# Refining a minibinder against acylphosphatase

The target is acylphosphatase from Dothideomycetes: MSKRISFKVEGVVQGVNFRSWTEQKANGLNVTGWVKNAADGTVVGEAQGDQSALEKFVQHLNIGPQPAKVKKVDQKDIDTKDGESSFGQG

The starting 64-residue minibinder is: SFEEKAKKVKEKLIDYLKVFISSVIDDLKLLIKNPEKREYDINFLKNMIKEAKEDIGDILKELQ

Structure prediction before any mutation:
């Protein structure tokens, strides 16, 4: 039932409230996982939930919060994780 | 050397702050323009400040 992805968001995406915005979108979709700033200037993370929730979540990542300029979102299917109940930063 | 660390930290911090300041200015313009969304835009600004504190802290740890 649940699916898990890793994601990488490229663009002007750090210093624009991306992590808090992503957490808010994940919580609204019952998606669990995590998000953080990467050293290369991207935003990276993992997300888990049902397929339709993850599709909406990735649609949000492609938009980002108003100050962001998203160039590209890469995703990859990865193994699910048991017992994850929240989306966090970090 | 410490001088090389300090130069790298300075460059990272300047780059980060350029984007952050622009984002804050944009949000403040929305606060003025859209009084009906003021609570949302204030909360957005608060979250930006919270994230910036964490990010600046991480950048400054590279001096250590």
């Amino acid at each position: 039932m649940s699916k898990r992805i890793s994601f990488k968001v490229e663009g002007v995406v750090q210093g624009v409230n991306f992590r808090s915005w992503t957490e808010q979108k994940a919580n609204g979709l019952n998606v669990t996982g995590w998000v953080k700033n990467a050293a290369d200037g991207t935003v990276v993370g993992e997300a888990q939930g049902d397929q339709s929730a993850l599709e909406k979540f990735v649609q949000h990542l492609n938009i980002g919060p108003q100050p962001a300029k998203v160039k590209k979102v890469d995703q990859k299917d990865i193994d699910t994780k048991d017992g994850e109940s929240s989306f966090g930063q970090g | 050397s410490f001088e090389e660390k300090a130069k790298k930290v300075k460059e990272k911090l300047i780059d980060y702050l350029k984007v952050f300041i622009s984002s804050v200015i944009d949000d403040l313009k929305l606060l003025i323009k859209n009084p009906e969304k003021r609570e949302y835009d204030i909360n957005f600004l608060k979250n930006m400040i919270k994230e910036a504190k964490e990010d600046i802290g991480d950048i400054l740890k590279e001096l250590q």

Two binder helices face a site that includes the target's Q14–N17 loop, the adjoining helix bearing R19, S20 and Q24, and a second loop, P65–P67. All structures and binding outcomes here are computed predictions, not measurements.

## Candidate 1: V19T and M48Q

Binder V19 rests against target V12 and G15, while binder M48 contacts target N17. Adding V19T and M48Q should make binding weaker. No reliable complex emerges. Both swaps add polarity, perhaps making burial costlier, but their effects cannot be separated.

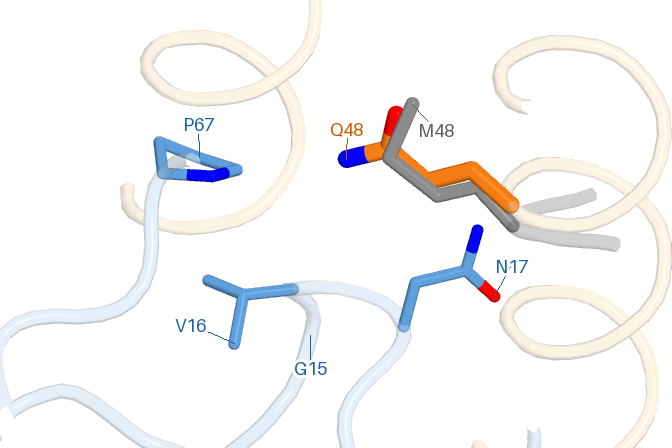
M48Q near target V16 and N17, with the old side chain gray, the new orange and the target blue. The close-ups each come from a single predicted structure, whose polar contacts are dashed; only those that persist from model to model count as bonds in the text.

## Candidate 2: L30Y and M48Q

M48Q, beside target N17, now accompanies L30Y, which replaces a leucine grazing target Q66. In the model, this variant looks like a worse binder than the start. Its placement is uncertain, and suspicion falls on the recurring glutamine.

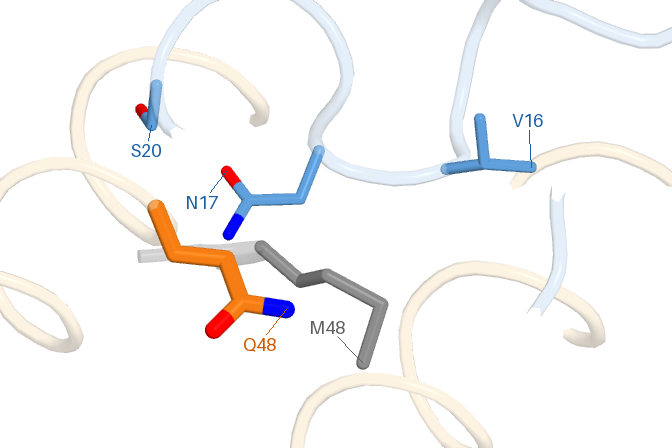
M48Q beside target V16, N17 and S20.

## Candidate 3: S23K and N47D

Binder S23 hydrogen-bonds to the backbone of target G15 and touches target P67; binder N47 meets target S20. With S23K and N47D, predicted affinity declines. The binder finds no convincing position, possibly because lysine is too long to fit between the target loops.

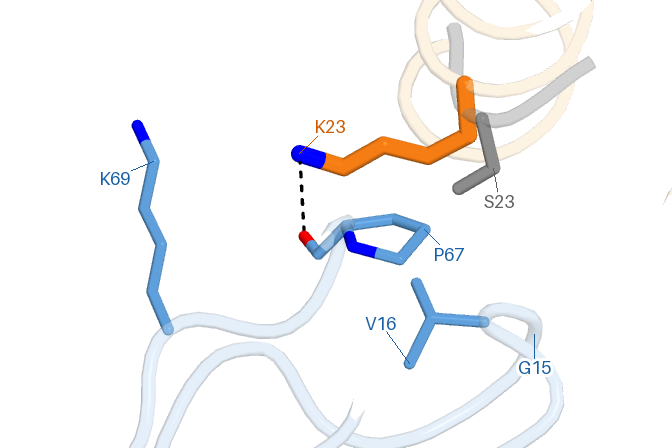
S23K among target G15, V16 and P67.

## Candidate 4: Y16S and D55Y

Binder Y16 covers target G15, while binder D55 forms a salt bridge with target R19 and a hydrogen bond with target N37. Per the model, Y16S with D55Y probably lowers affinity. Docking is unresolved; losing either the aromatic cover or the charge pair could be responsible.

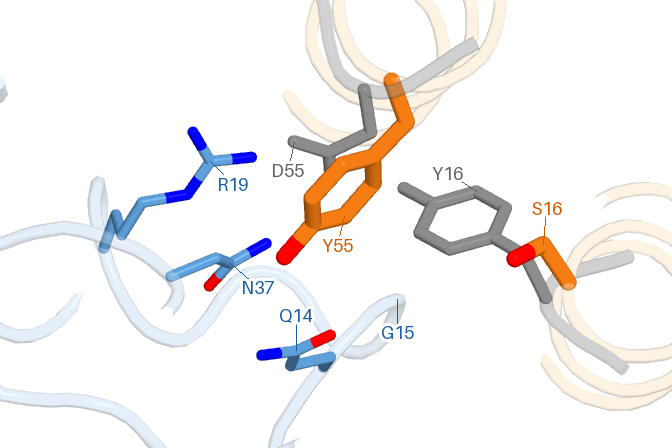
D55Y and Y16S laid onto the earlier pose, near target G15, R19 and N37.

## Candidate 5: V19L and E51T

Binder V19 touches target V12 and G15. Binder E51 pairs with target R19 and hydrogen-bonds to the target backbone at R19 and S20. In silico, affinity falls with V19L and E51T. Without a dependable structure the cause is unclear, and the start remains the best design so far.

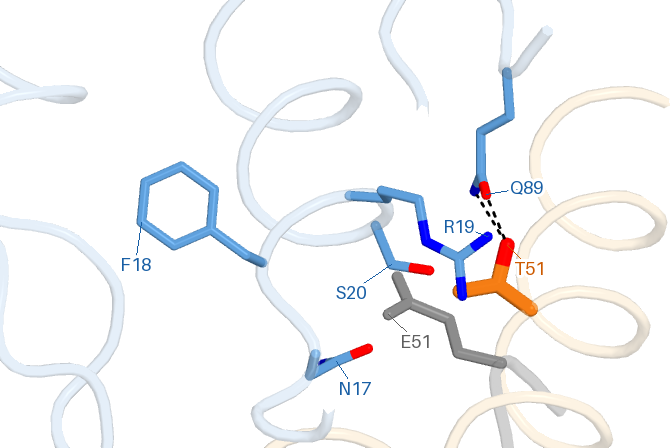
E51T near target N17, R19 and S20.

## Candidate 6: S23A and D26M

S23A removes the hydroxyl bonded to target G15, and D26M replaces an aspartate that brushes target Q66. The predicted call is greatly enhanced binding.

Binder A23 keeps the contact with target P67, and binder M26 lies against target Q66 and P67. Nonpolar surface around the proline ring plausibly outweighs the lost hydrogen bond, though neither swap is tested alone. Both carry forward.

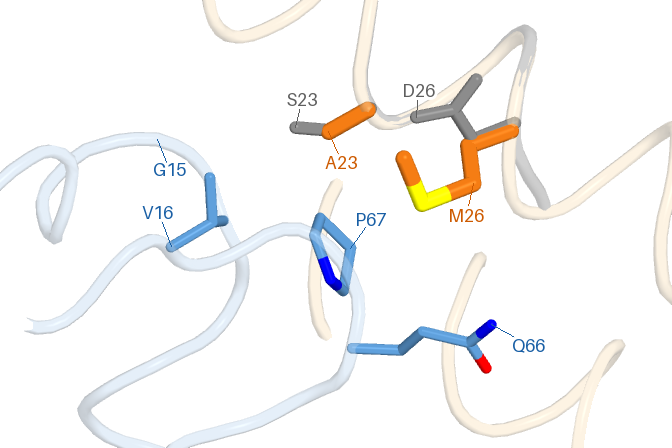
S23A and D26M with target G15, Q66 and P67.

## Candidate 7: L30Y and M48Q

This pair returns on the new background, where binder L30 skims target Q66 and binder M48 meets target V16 and N17. Adding L30Y and M48Q should make binding much weaker. Again no reliable complex forms, suggesting that the mismatch persists despite the added packing.

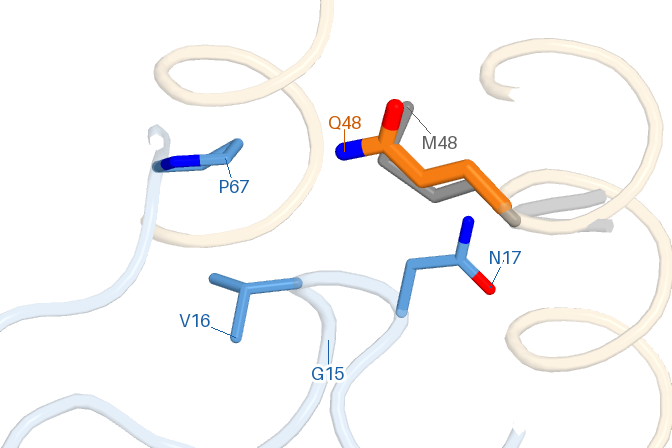
M48Q alongside target V16, N17 and P67.

## Candidate 8: F44W and D55G

Binder F44 spans target N17, P65 and P67, and binder D55 engages target R19 and N37. The modeled F44W and D55G variant looks far worse than the best design so far. Its placement is unresolved. Tryptophan may fit poorly, while glycine removes a charge and can destabilize a helix.

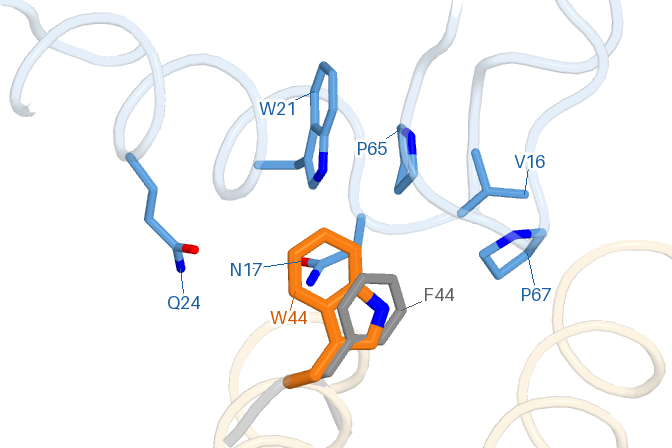
F44W laid onto the earlier pose, near target N17, P65 and P67.

## Candidate 9: F20L and E51F

Binder F20 only grazes target G15, whereas binder E51 engages target N17, R19 and S20. With F20L and E51F, predicted affinity declines sharply. No trustworthy contacts can be read, but a bulky ring may suit this polar patch badly.

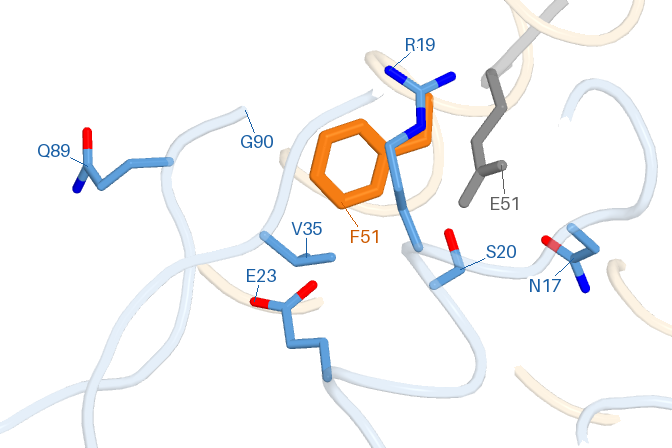
E51F beside target N17, R19 and S20.

## Candidate 10: V19I and E54D

Binder V19 touches target V12, and binder E54 forms a salt bridge with target R19. Per the model, V19I with E54D probably lowers affinity.

Binder I19 still meets target V12, but D54 has no lasting partner, presumably because aspartate is shorter. That loss need not explain the outcome, since isoleucine's extra bulk could also matter.

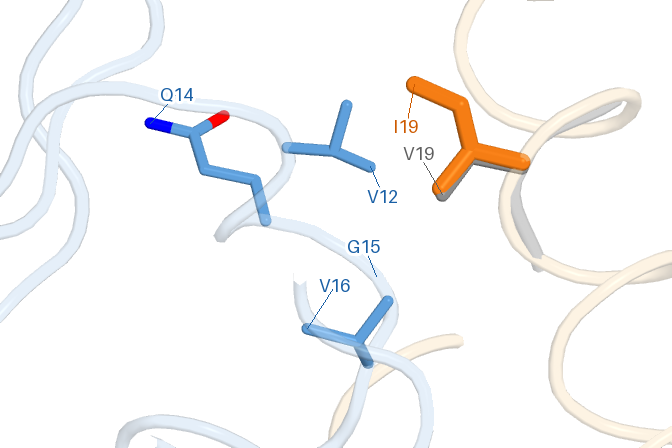
V19I near target V12 and G15.

## Candidate 11: D41Y and N47D

Binder D41 makes no persistent target contact, and binder N47 rests on target S20. In silico, D41Y with N47D improves affinity over the best design so far.

Binder D47 now hydrogen-bonds to target Q24, while binder Y41 has no steady partner. A carboxylate accepting a bond from glutamine is a plausible explanation, although tyrosine may contribute indirectly. Both swaps are kept.

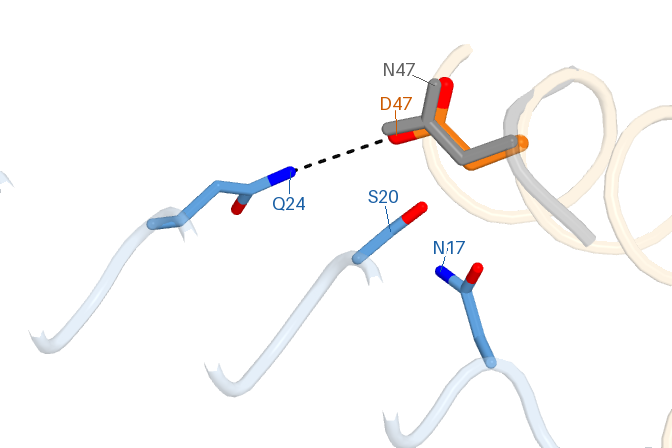
N47D with target N17, S20 and Q24.

## Candidate 12: E4K and D27T

E4K and D27T replace two binder acids, neither in steady contact with the target. The prediction is enhanced binding.

Binder K4 remains uninvolved, and T27 just brushes target P67. Elsewhere, binder A23 gains contact with target V16, and binder M48 gains a backbone hydrogen bond to target N17. The benefit may come from subtly different seating of the helices. Both swaps carry forward.

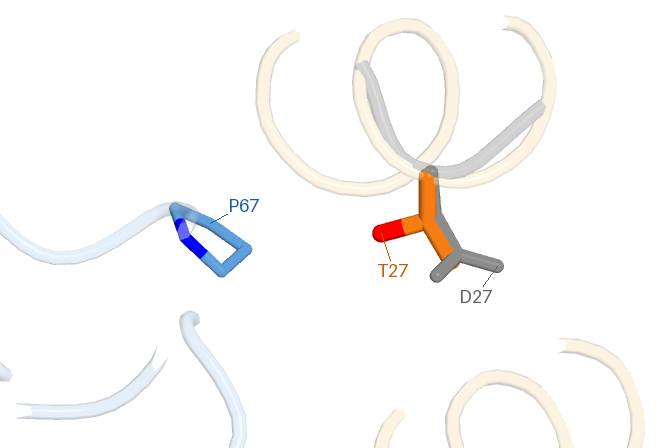
D27T beside target P67.

## Candidate 13: K12M and L30A

Binder K12 skims target A39, and binder L30 now rests against target Q66. Adding K12M and L30A should make binding weaker.

Binder M12 has no lasting contact, A30 scarcely reaches target Q66, and binder M48 loses target V16. Thinner packing on both loops may account for the decline.

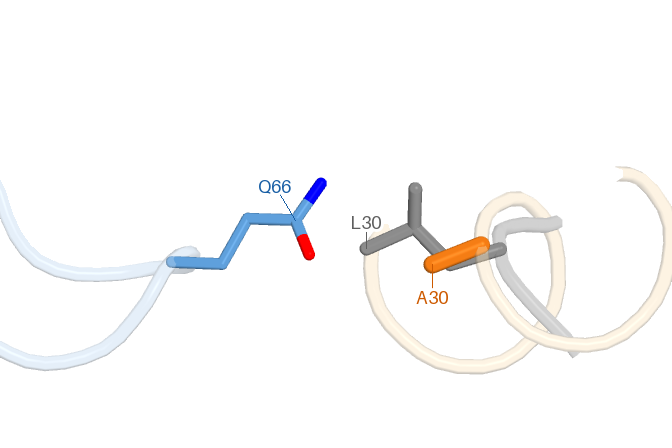
L30A beside target Q66.

## Candidate 14: F44L and E51Q

F44L removes the ring against target N17, P65 and P67, while E51Q neutralizes a partner of target R19. In the model, this variant looks far worse than the best design so far. No credible arrangement emerges; perhaps leucine cannot span the loops as phenylalanine does.

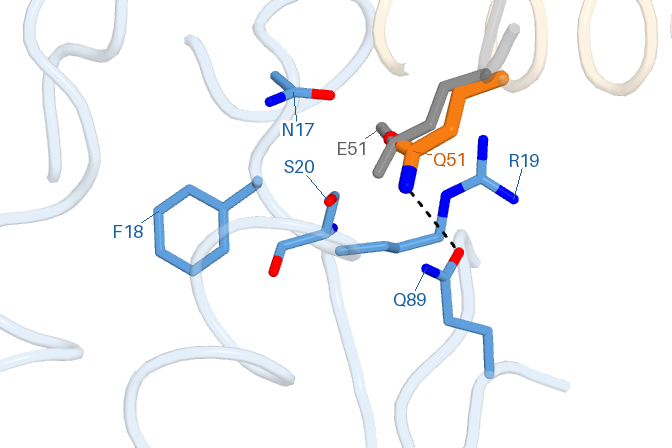
E51Q near target N17, R19 and S20.

## Candidate 15: E51A and E54V

Binder E51 and E54 both form salt bridges with target R19. With E51A and E54V, predicted affinity holds steady.

Binder A51 only grazes target R19, binder V54 has no stable contact, and binder D47 loses its bond to target Q24. The contacts do not explain this tolerance, but these two bridges appear dispensable, so earlier setbacks at position 51 cannot simply be blamed on lost charge. Neither swap is kept.

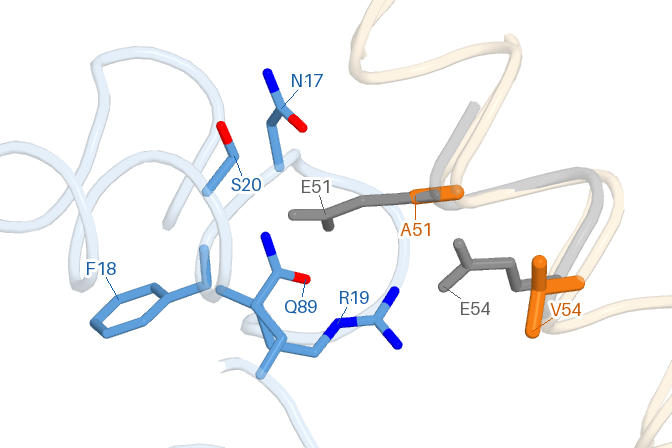
E51A and E54V with target N17, R19 and S20.

## Candidate 16: L30N and M48T

Binder L30 lies against target Q66, and binder M48 against target V16 and N17. Per the model, L30N with M48T probably leaves affinity about the same.

Binder N30 hydrogen-bonds to target Q66, while binder T48 retains only packing against target N17. The new bond may offset the lost contacts. The best design so far stands.

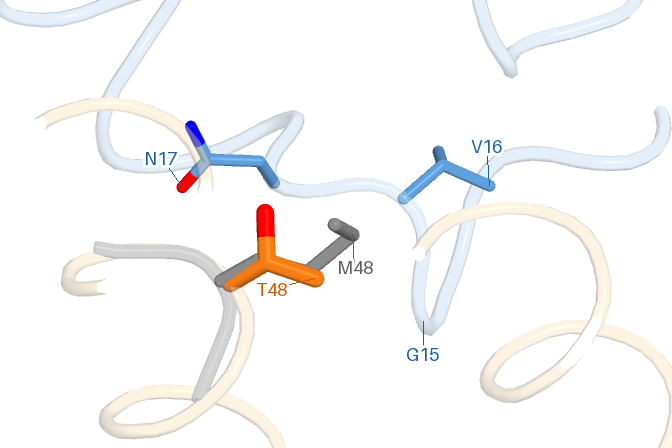
M48T near target G15, V16 and N17.

## Candidate 17: A23K and L30M

Binder A23 sits against target V16 and P67, and binder L30 against target Q66. In silico, affinity falls steeply with A23K and L30M. The complex is unresolved, as in candidate 3, strengthening the inference that position 23 lacks room for lysine.

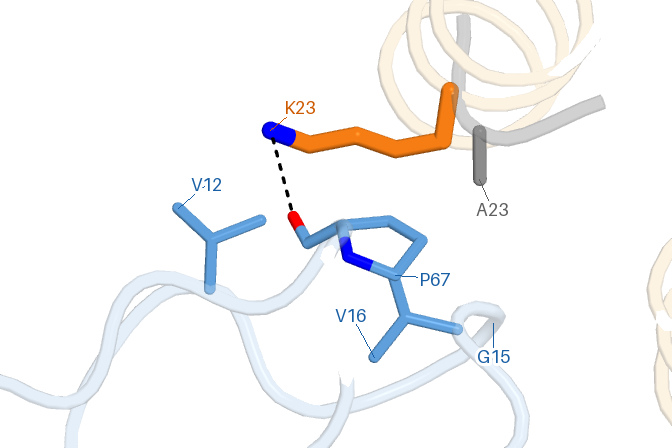
A23K among target G15, V16 and P67.

## Candidate 18: F44H and D55Q

F44H changes the ring spanning the target loops, and D55Q neutralizes the acid engaging target R19 and N37. The predicted call is greatly reduced binding. No dependable complex results. Either a smaller, more polar ring or the missing charge could be responsible.

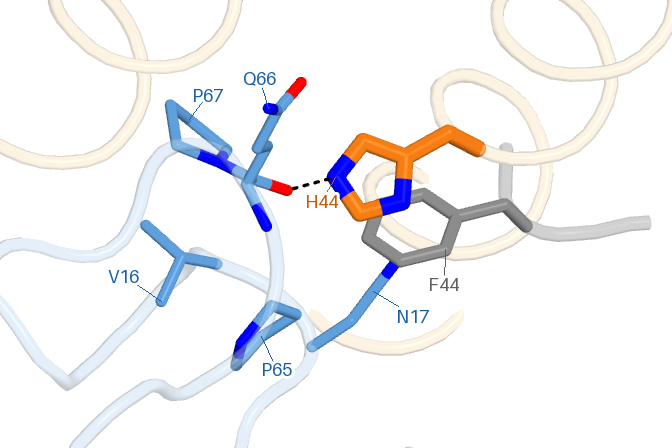
F44H near target N17, P65 and P67.

## What the target wants from a binder

Candidate 12 is the best design overall, predicted to bind far better than the start. It carries E4K, S23A, D26M, D27T, D41Y and N47D: SFEKKAKKVKEKLIDYLKVFISAVIMTLKLLIKNPEKREYYINFLKDMIKEAKEDIGDILKELQ

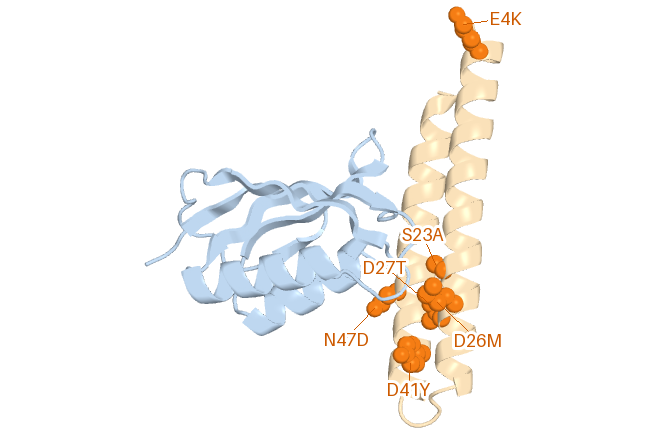
The final complex, with the target pale blue, the binder pale orange and changed side chains as orange spheres.

The predictions favor largely nonpolar cover over the two target loops. A small alanine at binder position 23 fits against target V16 and P67, while binder M26 and F44 add packing on that proline. Binder Y16, V19 and M48 cover target G15, V12 and V16–N17, respectively. Binder position 30 appears to need enough reach to meet target Q66, through either packing or a hydrogen bond.

Polar contacts complete the final model: binder Y41 hydrogen-bonds to target Q66, binder D47 to target S20 and Q24, and binder D55 to target N37. Target R19 pairs with binder E51, E54 and D55, although the two glutamates can give way together to alanine and valine.

The predictions disfavor lysine at binder position 23, glutamine at 48, and the tested replacements of V19, F44 and D55. Because every swap comes paired with another, these cautions rest on recurring patterns rather than isolated effects.